The starting design is a 64-residue helical minibinder that lies against the archaeal large ribosomal subunit protein eL30, mainly along its own third helix.

Target: MDMNRSLRQVVQTGEVHFGVRQAKKALKARTAQLIVVPENIPDEILDGIRDISKVPLVRFAGSNFELGTVCGKPFSVSALTIIEAGESDILDSIG

Starting design: PSFAELIKAFEAADEKAETRRLRAQLRVAADAVRHDTDPEIVRLRGQYDFIEADGRSEEIQEAQ

Structure prediction before any mutation:
């Protein structure tokens, strides 16, 4: 799996939400299938996400700014929530 | 309230208006300690930088 390609594809062809607040909201609503977090996420914030549900969580090997760049956005991405994968193989990372 | 207390309050906040108010307070507090070299303050600024970036991203998304 090419993580950067998979992330770009899910943003382009699937349904995703950006930001920690949106991630928590989707987890509470049980619409999230996967959460992607940047490597520099503070432990306290990560724990807050993990406490809400058992939805799989994957770490991106880069900062929140780099994750924003990979997603093709002009803003940093503190968390990426996968609602629907579309054409992306990103959900295969759960394996 | 201290910088550490503001960060904890922000992470616990659920409402958008309260989050906005706490983020503004955090900016002032972070500026007040920007030259502080205490290792604990430096760690807290890292958390703040992450939180602040998330807030800016949300504002940009809403503007589009």
């Amino acid at each position: 799996m090419d993580m950067n390609r998979s992330l770009r594809q899910v943003v382009q062809t699937g349904e995703v939400h950006f930001g920690v607040r949106q991630a928590k909201k989707a987890l509470k609503a049980r619409t999230a299938q996967l959460i992607v977090v940047p490597e520099n996420i503070p432990d306290e914030i990560l724990d807050g996400i993990r406490d809400i549900s058992k939805v799989p969580l994957v770490r991106f090997a880069g900062s929140n700014f780099e994750l924003g760049t990979v997603c093709g956005k002009p803003f940093s991405v503190s968390a990426l929530t996968i609602i629907e994968a579309g054409e992306s193989d990103i959900l295969d990372s759960i394996g | 309230p201290s910088f550490a207390e503001l960060i904890k309050a922000f992470e616990a906040a659920d409402e958008k208006a309260e989050t906005r108010r706490l983020r503004a307070q955090l900016r002032v507090a972070a500026d007040a300690v920007r030259h502080d070299t205490d290792p604990e303050i430096v760690r807290l600024r890292g958390q703040y930088d992450f939180i602040e970036a998330d807030g800016r991203s949300e504002e940009i998304q809403e503007a589009q």

Binder Q47, F50 and I51 cover the patch around target P42 and I45. Further along, binder D54 meets target V20 and S78, and binder S57, I60 and Q61 gather around target F75. All structures and outcomes here are computed predictions, with nothing measured in a lab. Each mutant is compared with the running best, initially the starting design.

Q: Binder I60 rests on target F75. Is predicted binding lower or higher after I to V at position 60?

A: Neither; it is essentially the same, so I60 stays. Valine still reaches target F75, which suggests that the extra methyl group adds little.

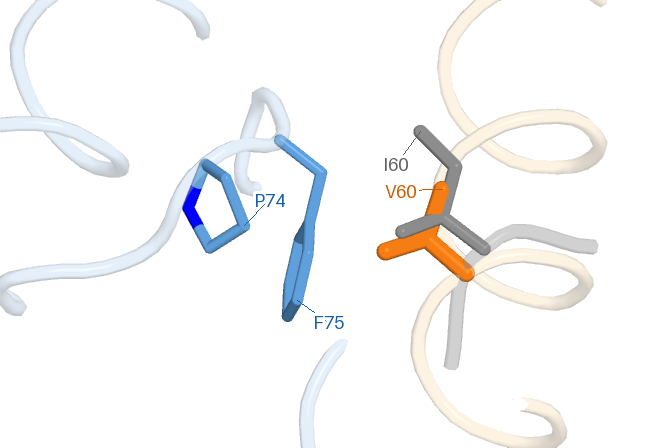
I to V at position 60, with the old side chain gray, the new one orange, and target P74 and F75 blue. Dashes in these pictures mark polar contacts in a single prediction; only those that persist from model to model count as bonds in the text.

Q: Binder S57 touches target F75 and hydrogen-bonds to the backbone and side chain of target S76. In the model, does S to M at position 57 tighten or loosen the complex?

A: Neither, and S57 stays. Methionine lies against target F18 and F75, perhaps making up in nonpolar contact for the lost hydrogen bonds.

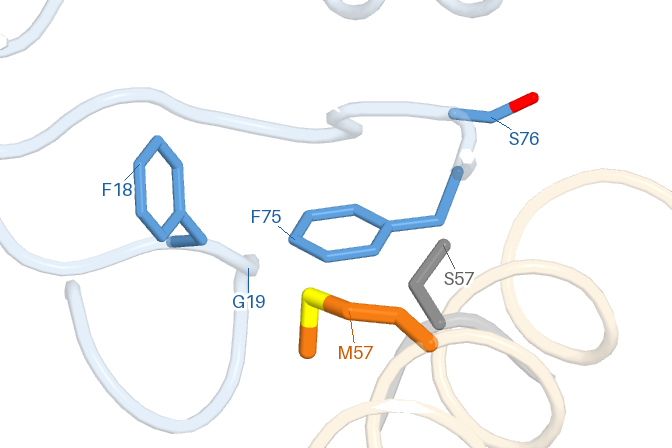
S to M at position 57, with target F18, F75 and S76.

Q: Binder Q47 sits against target P42. Should Q to Y at position 47 be avoided?

A: Not necessarily; it is predicted to be neutral, and is not kept. Tyrosine touches target P42 and I45, but hydrogen bonds from the binder to target R21 and S78 disappear, possibly offsetting the added contact.

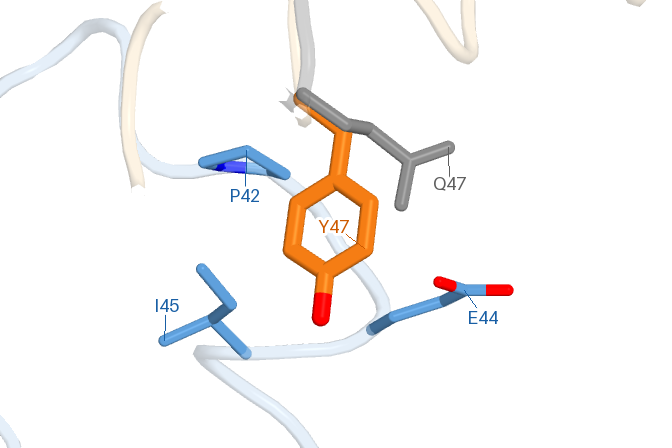
Q to Y at position 47, with target P42, E44 and I45.

Q: Binder D54 hydrogen-bonds to the backbone of target V20 and to target S78. Is D to K at position 54 an upgrade?

A: No, a predicted downgrade, so D54 stays. The mutant cannot be placed reliably on the target. A likely reason is that lysine cannot accept a hydrogen bond from the backbone.

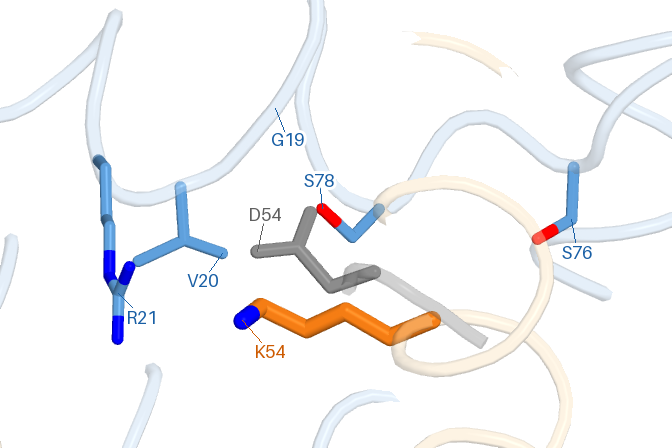
D to K at position 54, with target V20, R21 and S78.

Q: Back at binder Q47, which touches target P42, is Q to I at position 47 a gain or a loss for binding?

A: A large predicted gain, and this mutant becomes the running best. Isoleucine contacts target P42 and E44, and its compact, branched hydrocarbon probably suits the proline ring and the glutamate's carbon stem. Elsewhere, binder E11 meets target I45, binder K16 replaces T19 against target R21 despite their like charges, and binder D54 loses its hydrogen bond to target S78.

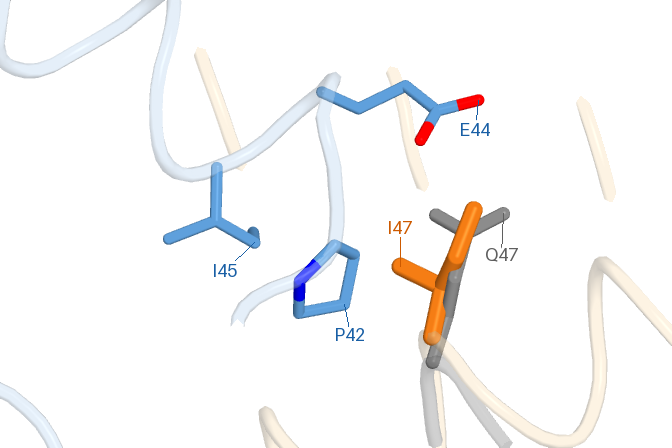
Q to I at position 47, with target P42, E44 and I45.

Q: Binder E11, in the first helix, touches target E44 and I45, and its backbone hydrogen-bonds to target K24. Does E to V at position 11 weaken or strengthen the grip?

A: It strengthens the predicted grip, and V11 is carried forward. Valine keeps the backbone bond and the contact with target E44, though not with I45. Removing a negative charge beside that glutamate may be what helps.

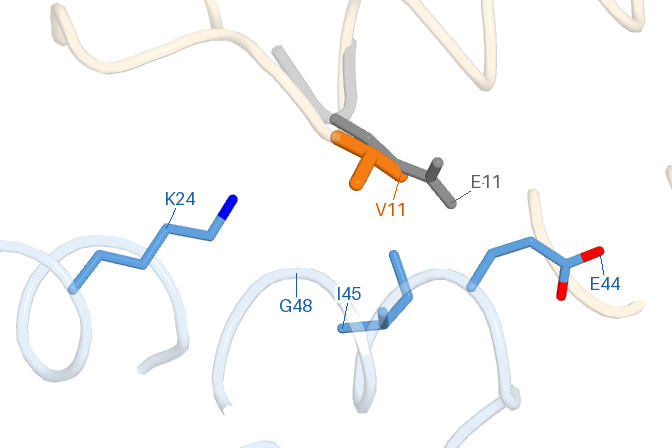
E to V at position 11, with target K24, E44 and I45.

Q: Binder I47 lies against target P42 and E44. Is predicted binding lower or higher after I to Y at position 47?

A: Much lower, so I47 stays. Tyrosine keeps both neighbours and hydrogen-bonds to target E44, but binder I51 leaves target I45. The bulky ring may seat the helix less well, consistent with its earlier tie with glutamine.

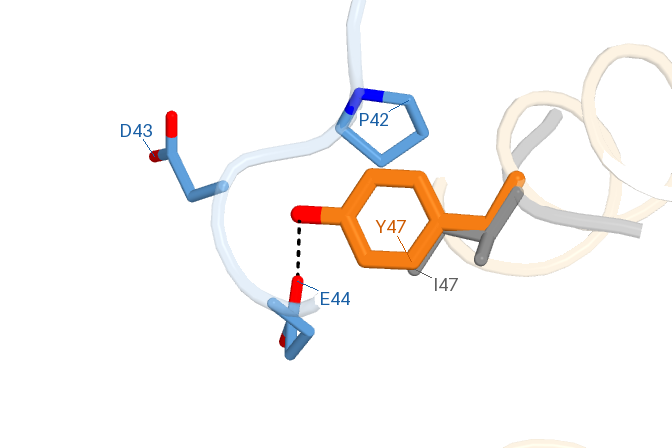
I to Y at position 47, with target P42, D43 and E44.

Q: With binder I47 still on target P42 and E44, does I to K at position 47 tighten or loosen the modelled complex?

A: It loosens it greatly and is dropped. Lysine forms a salt bridge with target E44 while binder R43 loses its own. One charge pair seems merely to replace another, at the cost of isoleucine's fit.

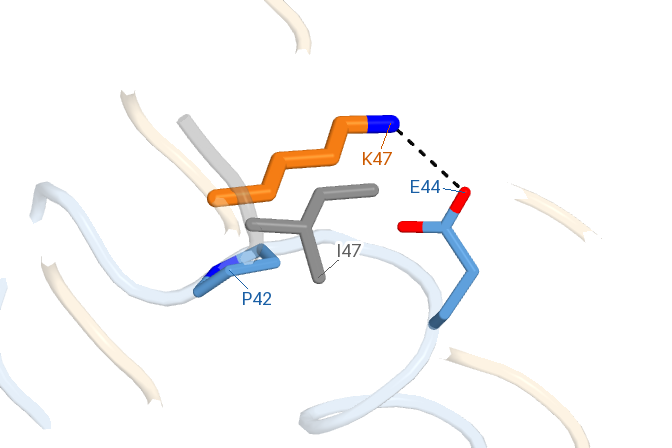
I to K at position 47, with target P42 and E44.

Q: Binder D31, in the second helix, has no consistent contact with the target. Should D to E at position 31 be avoided?

A: Not necessarily; the prediction is neutral, and D31 stays. Glutamate keeps the charge and likewise finds no partner, which probably explains the tie.

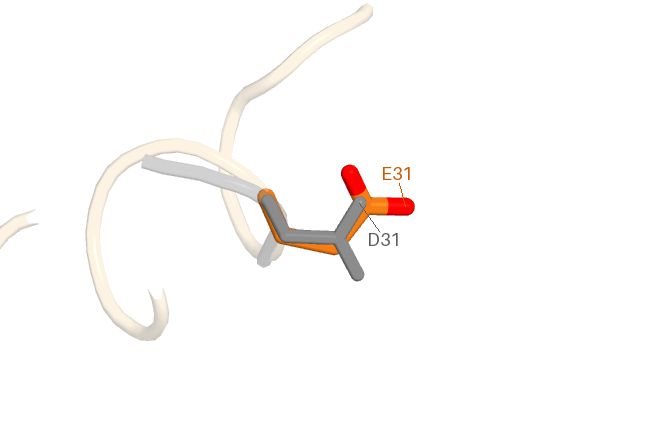
D to E at position 31, with no target residue near enough to draw.

Q: Binder A53 only grazes target N64, F65 and S76. Is A to Q at position 53 an upgrade?

A: No, more of a predicted sidegrade, so A53 stays. Glutamine hydrogen-bonds to target N64 and leans on F65. The cost of fixing a flexible side chain in place may cancel these additions.

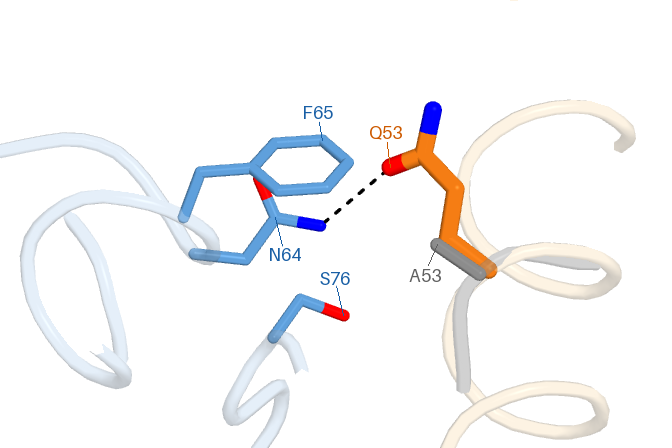
A to Q at position 53, with target N64, F65 and S76.

Q: Binder E58 forms a salt bridge with target R21. Is E to P at position 58 a gain or a loss for binding?

A: A large predicted loss, and E58 stays. Proline touches target F75, but the salt bridge goes, as does a hydrogen bond from binder S57 to target S76. Lacking a backbone NH, proline may also distort the helix.

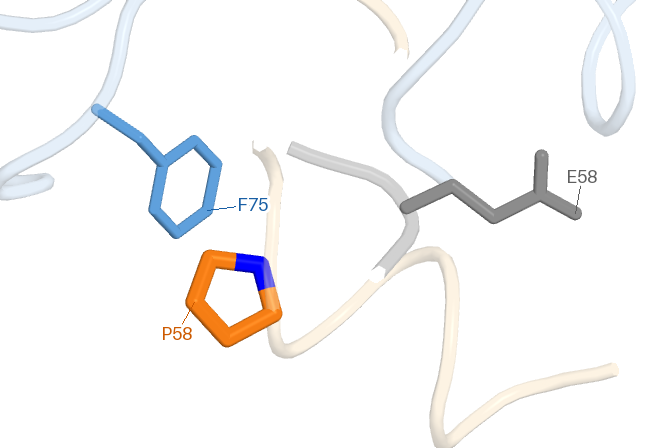
E to P at position 58, with target F75 and the old binder laid onto the new pose.

Q: Binder D54 nestles against target V20 and S78, hydrogen-bonding to the V20 backbone. Does D to F at position 54 weaken or strengthen the grip?

A: It sharply weakens the predicted grip and is not kept. The ring spreads over target G19, V20, R21 and S78, while binder I51 leaves target I45. Broader contact apparently cannot replace the hydrogen bond and charge.

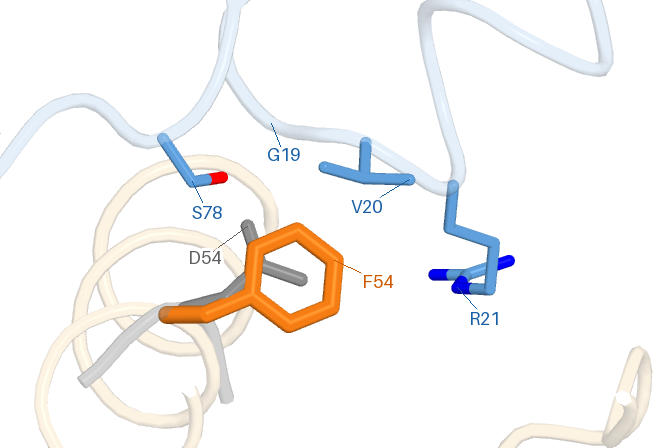
D to F at position 54, with target G19, V20, R21 and S78.

Q: Binder D54 remains bonded to the backbone of target V20. Is predicted binding lower or higher after D to N at position 54?

A: Much lower, so D54 stays. No dependable arrangement of the complex emerges. Asparagine is nearly the same shape but uncharged, which suggests that the negative charge matters here, close to target R21.

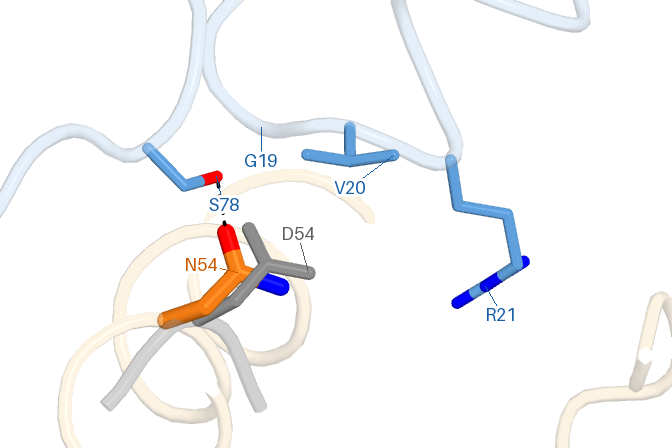
D to N at position 54, with target G19, V20, R21 and S78.

Q: Binder E58 pairs with target R21. Does E to L at position 58 tighten or loosen the modelled complex?

A: It loosens it considerably and is dropped. Leucine only brushes target R21, and binder I51 loses target I45. Since leucine suits helices, the missing salt bridge is the likely problem it shares with proline.

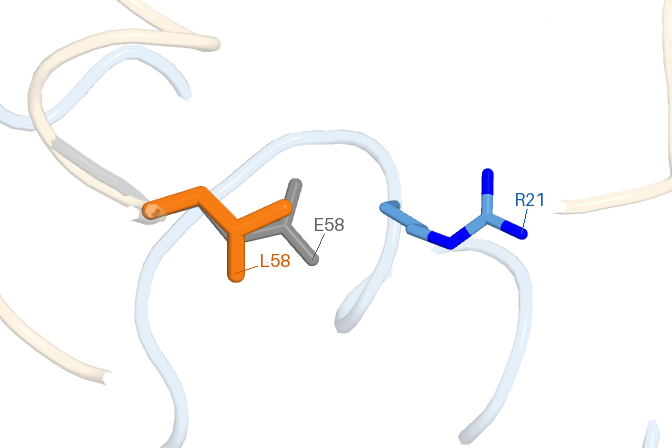
E to L at position 58, with target R21.

Q: Binder F50 sits among target P38, N40, I41, P42, I45, N64 and S78. Should F to S at position 50 be avoided?

A: Yes, predicted binding drops steeply, and F50 stays. Serine reaches only target P42, probably leaving the pocket largely empty.

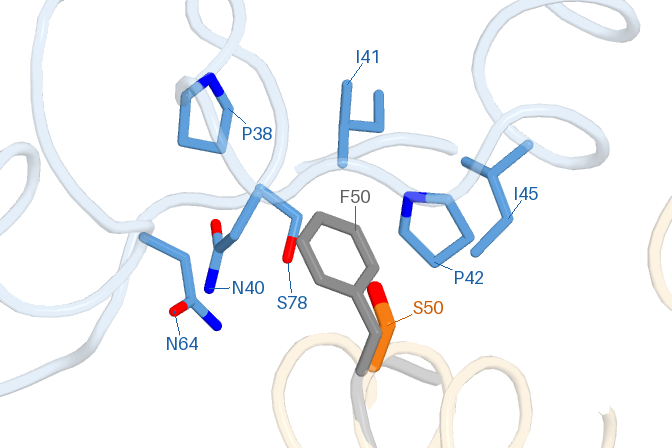
F to S at position 50, with target P38, N40, I41, P42, I45, N64 and S78.

Q: Returning to binder D54, beside target V20 and S78, is D to H at position 54 an upgrade?

A: No, a large predicted downgrade, so D54 stays. The binder's placement becomes uncertain. Histidine is bulkier and mostly neutral, which fits the idea that this site wants a small, negative group.

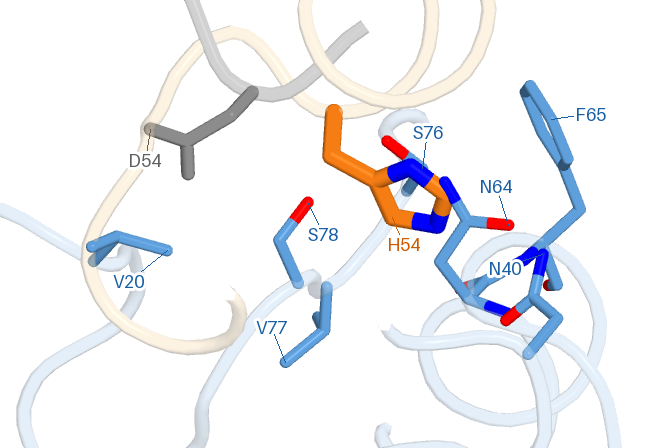
D to H at position 54, with the mutant laid onto the earlier design's pose near target V20, S76 and S78.

Q: Binder A17, in the second helix, makes no regular contact with the target. Is A to E at position 17 a gain or a loss for binding?

A: Seemingly neither; the prediction is a wash, and A17 stays. Glutamate does not engage the target either, so its charge probably has little to act on.

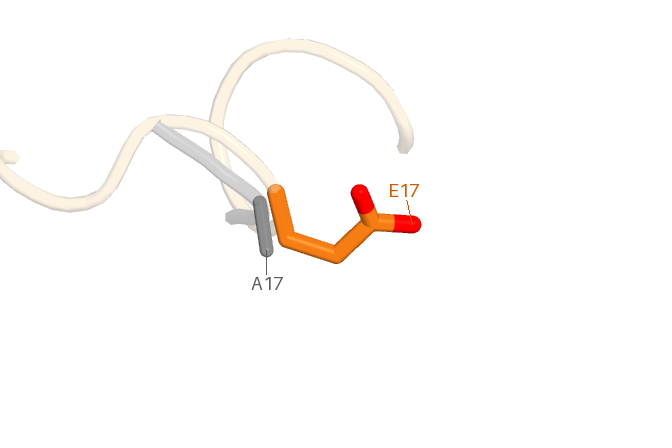
A to E at position 17, with no target residue near enough to draw.

Q: Binder F10, in the first helix, has no lasting contact with the target. Does F to Y at position 10 weaken or strengthen the grip?

A: It strengthens the predicted grip, and Y10 is carried forward. Tyrosine has no lasting target contact either, so its own contacts do not explain the result. The close approach of like charges between binder K16 and target R21 disappears, which might help indirectly.

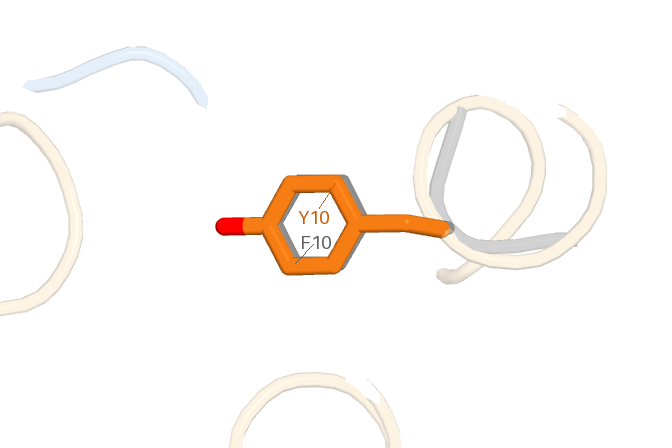
F to Y at position 10, with no target residue near enough to draw.

The best design overall combines Q to I at position 47, E to V at position 11 and F to Y at position 10. It is predicted to bind far better than the start, with a confidently modelled interface.

Final design: PSFAELIKAYVAADEKAETRRLRAQLRVAADAVRHDTDPEIVRLRGIYDFIEADGRSEEIQEAQ

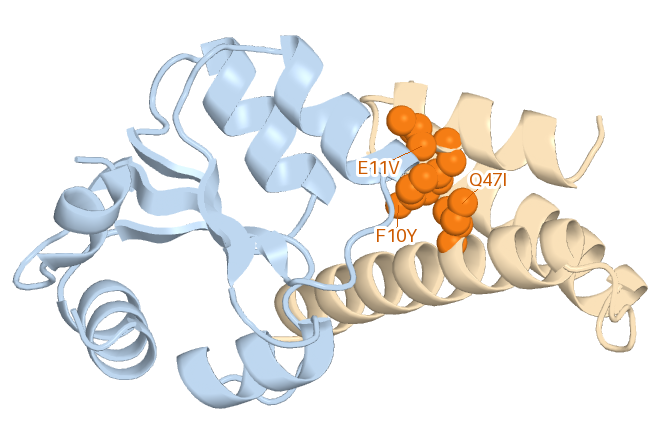
The whole final complex, with the target pale blue, the binder pale orange and the side chains that differ from the start as orange spheres.

The predictions favor a binder helix with a large hydrophobic ring at position 50, filling the pocket by target I41 and I45, and a compact, branched hydrophobe at 47, against target P42. They also favor aspartate at binder position 54 for the backbone of target V20, and glutamate at 58 for target R21. In the binder's first helix, valine is preferred to glutamate at 11, beside target E44, and tyrosine to phenylalanine at 10, for less clear reasons. Binder positions 17, 31, 53, 57 and 60 tolerate the mutation tried at each.

On the same evidence, a binder should avoid shrinking F50, replacing D54 even with asparagine, giving up the salt bridge at E58, or trading I47 for tyrosine or lysine, even when the replacement brings a new hydrogen bond or salt bridge.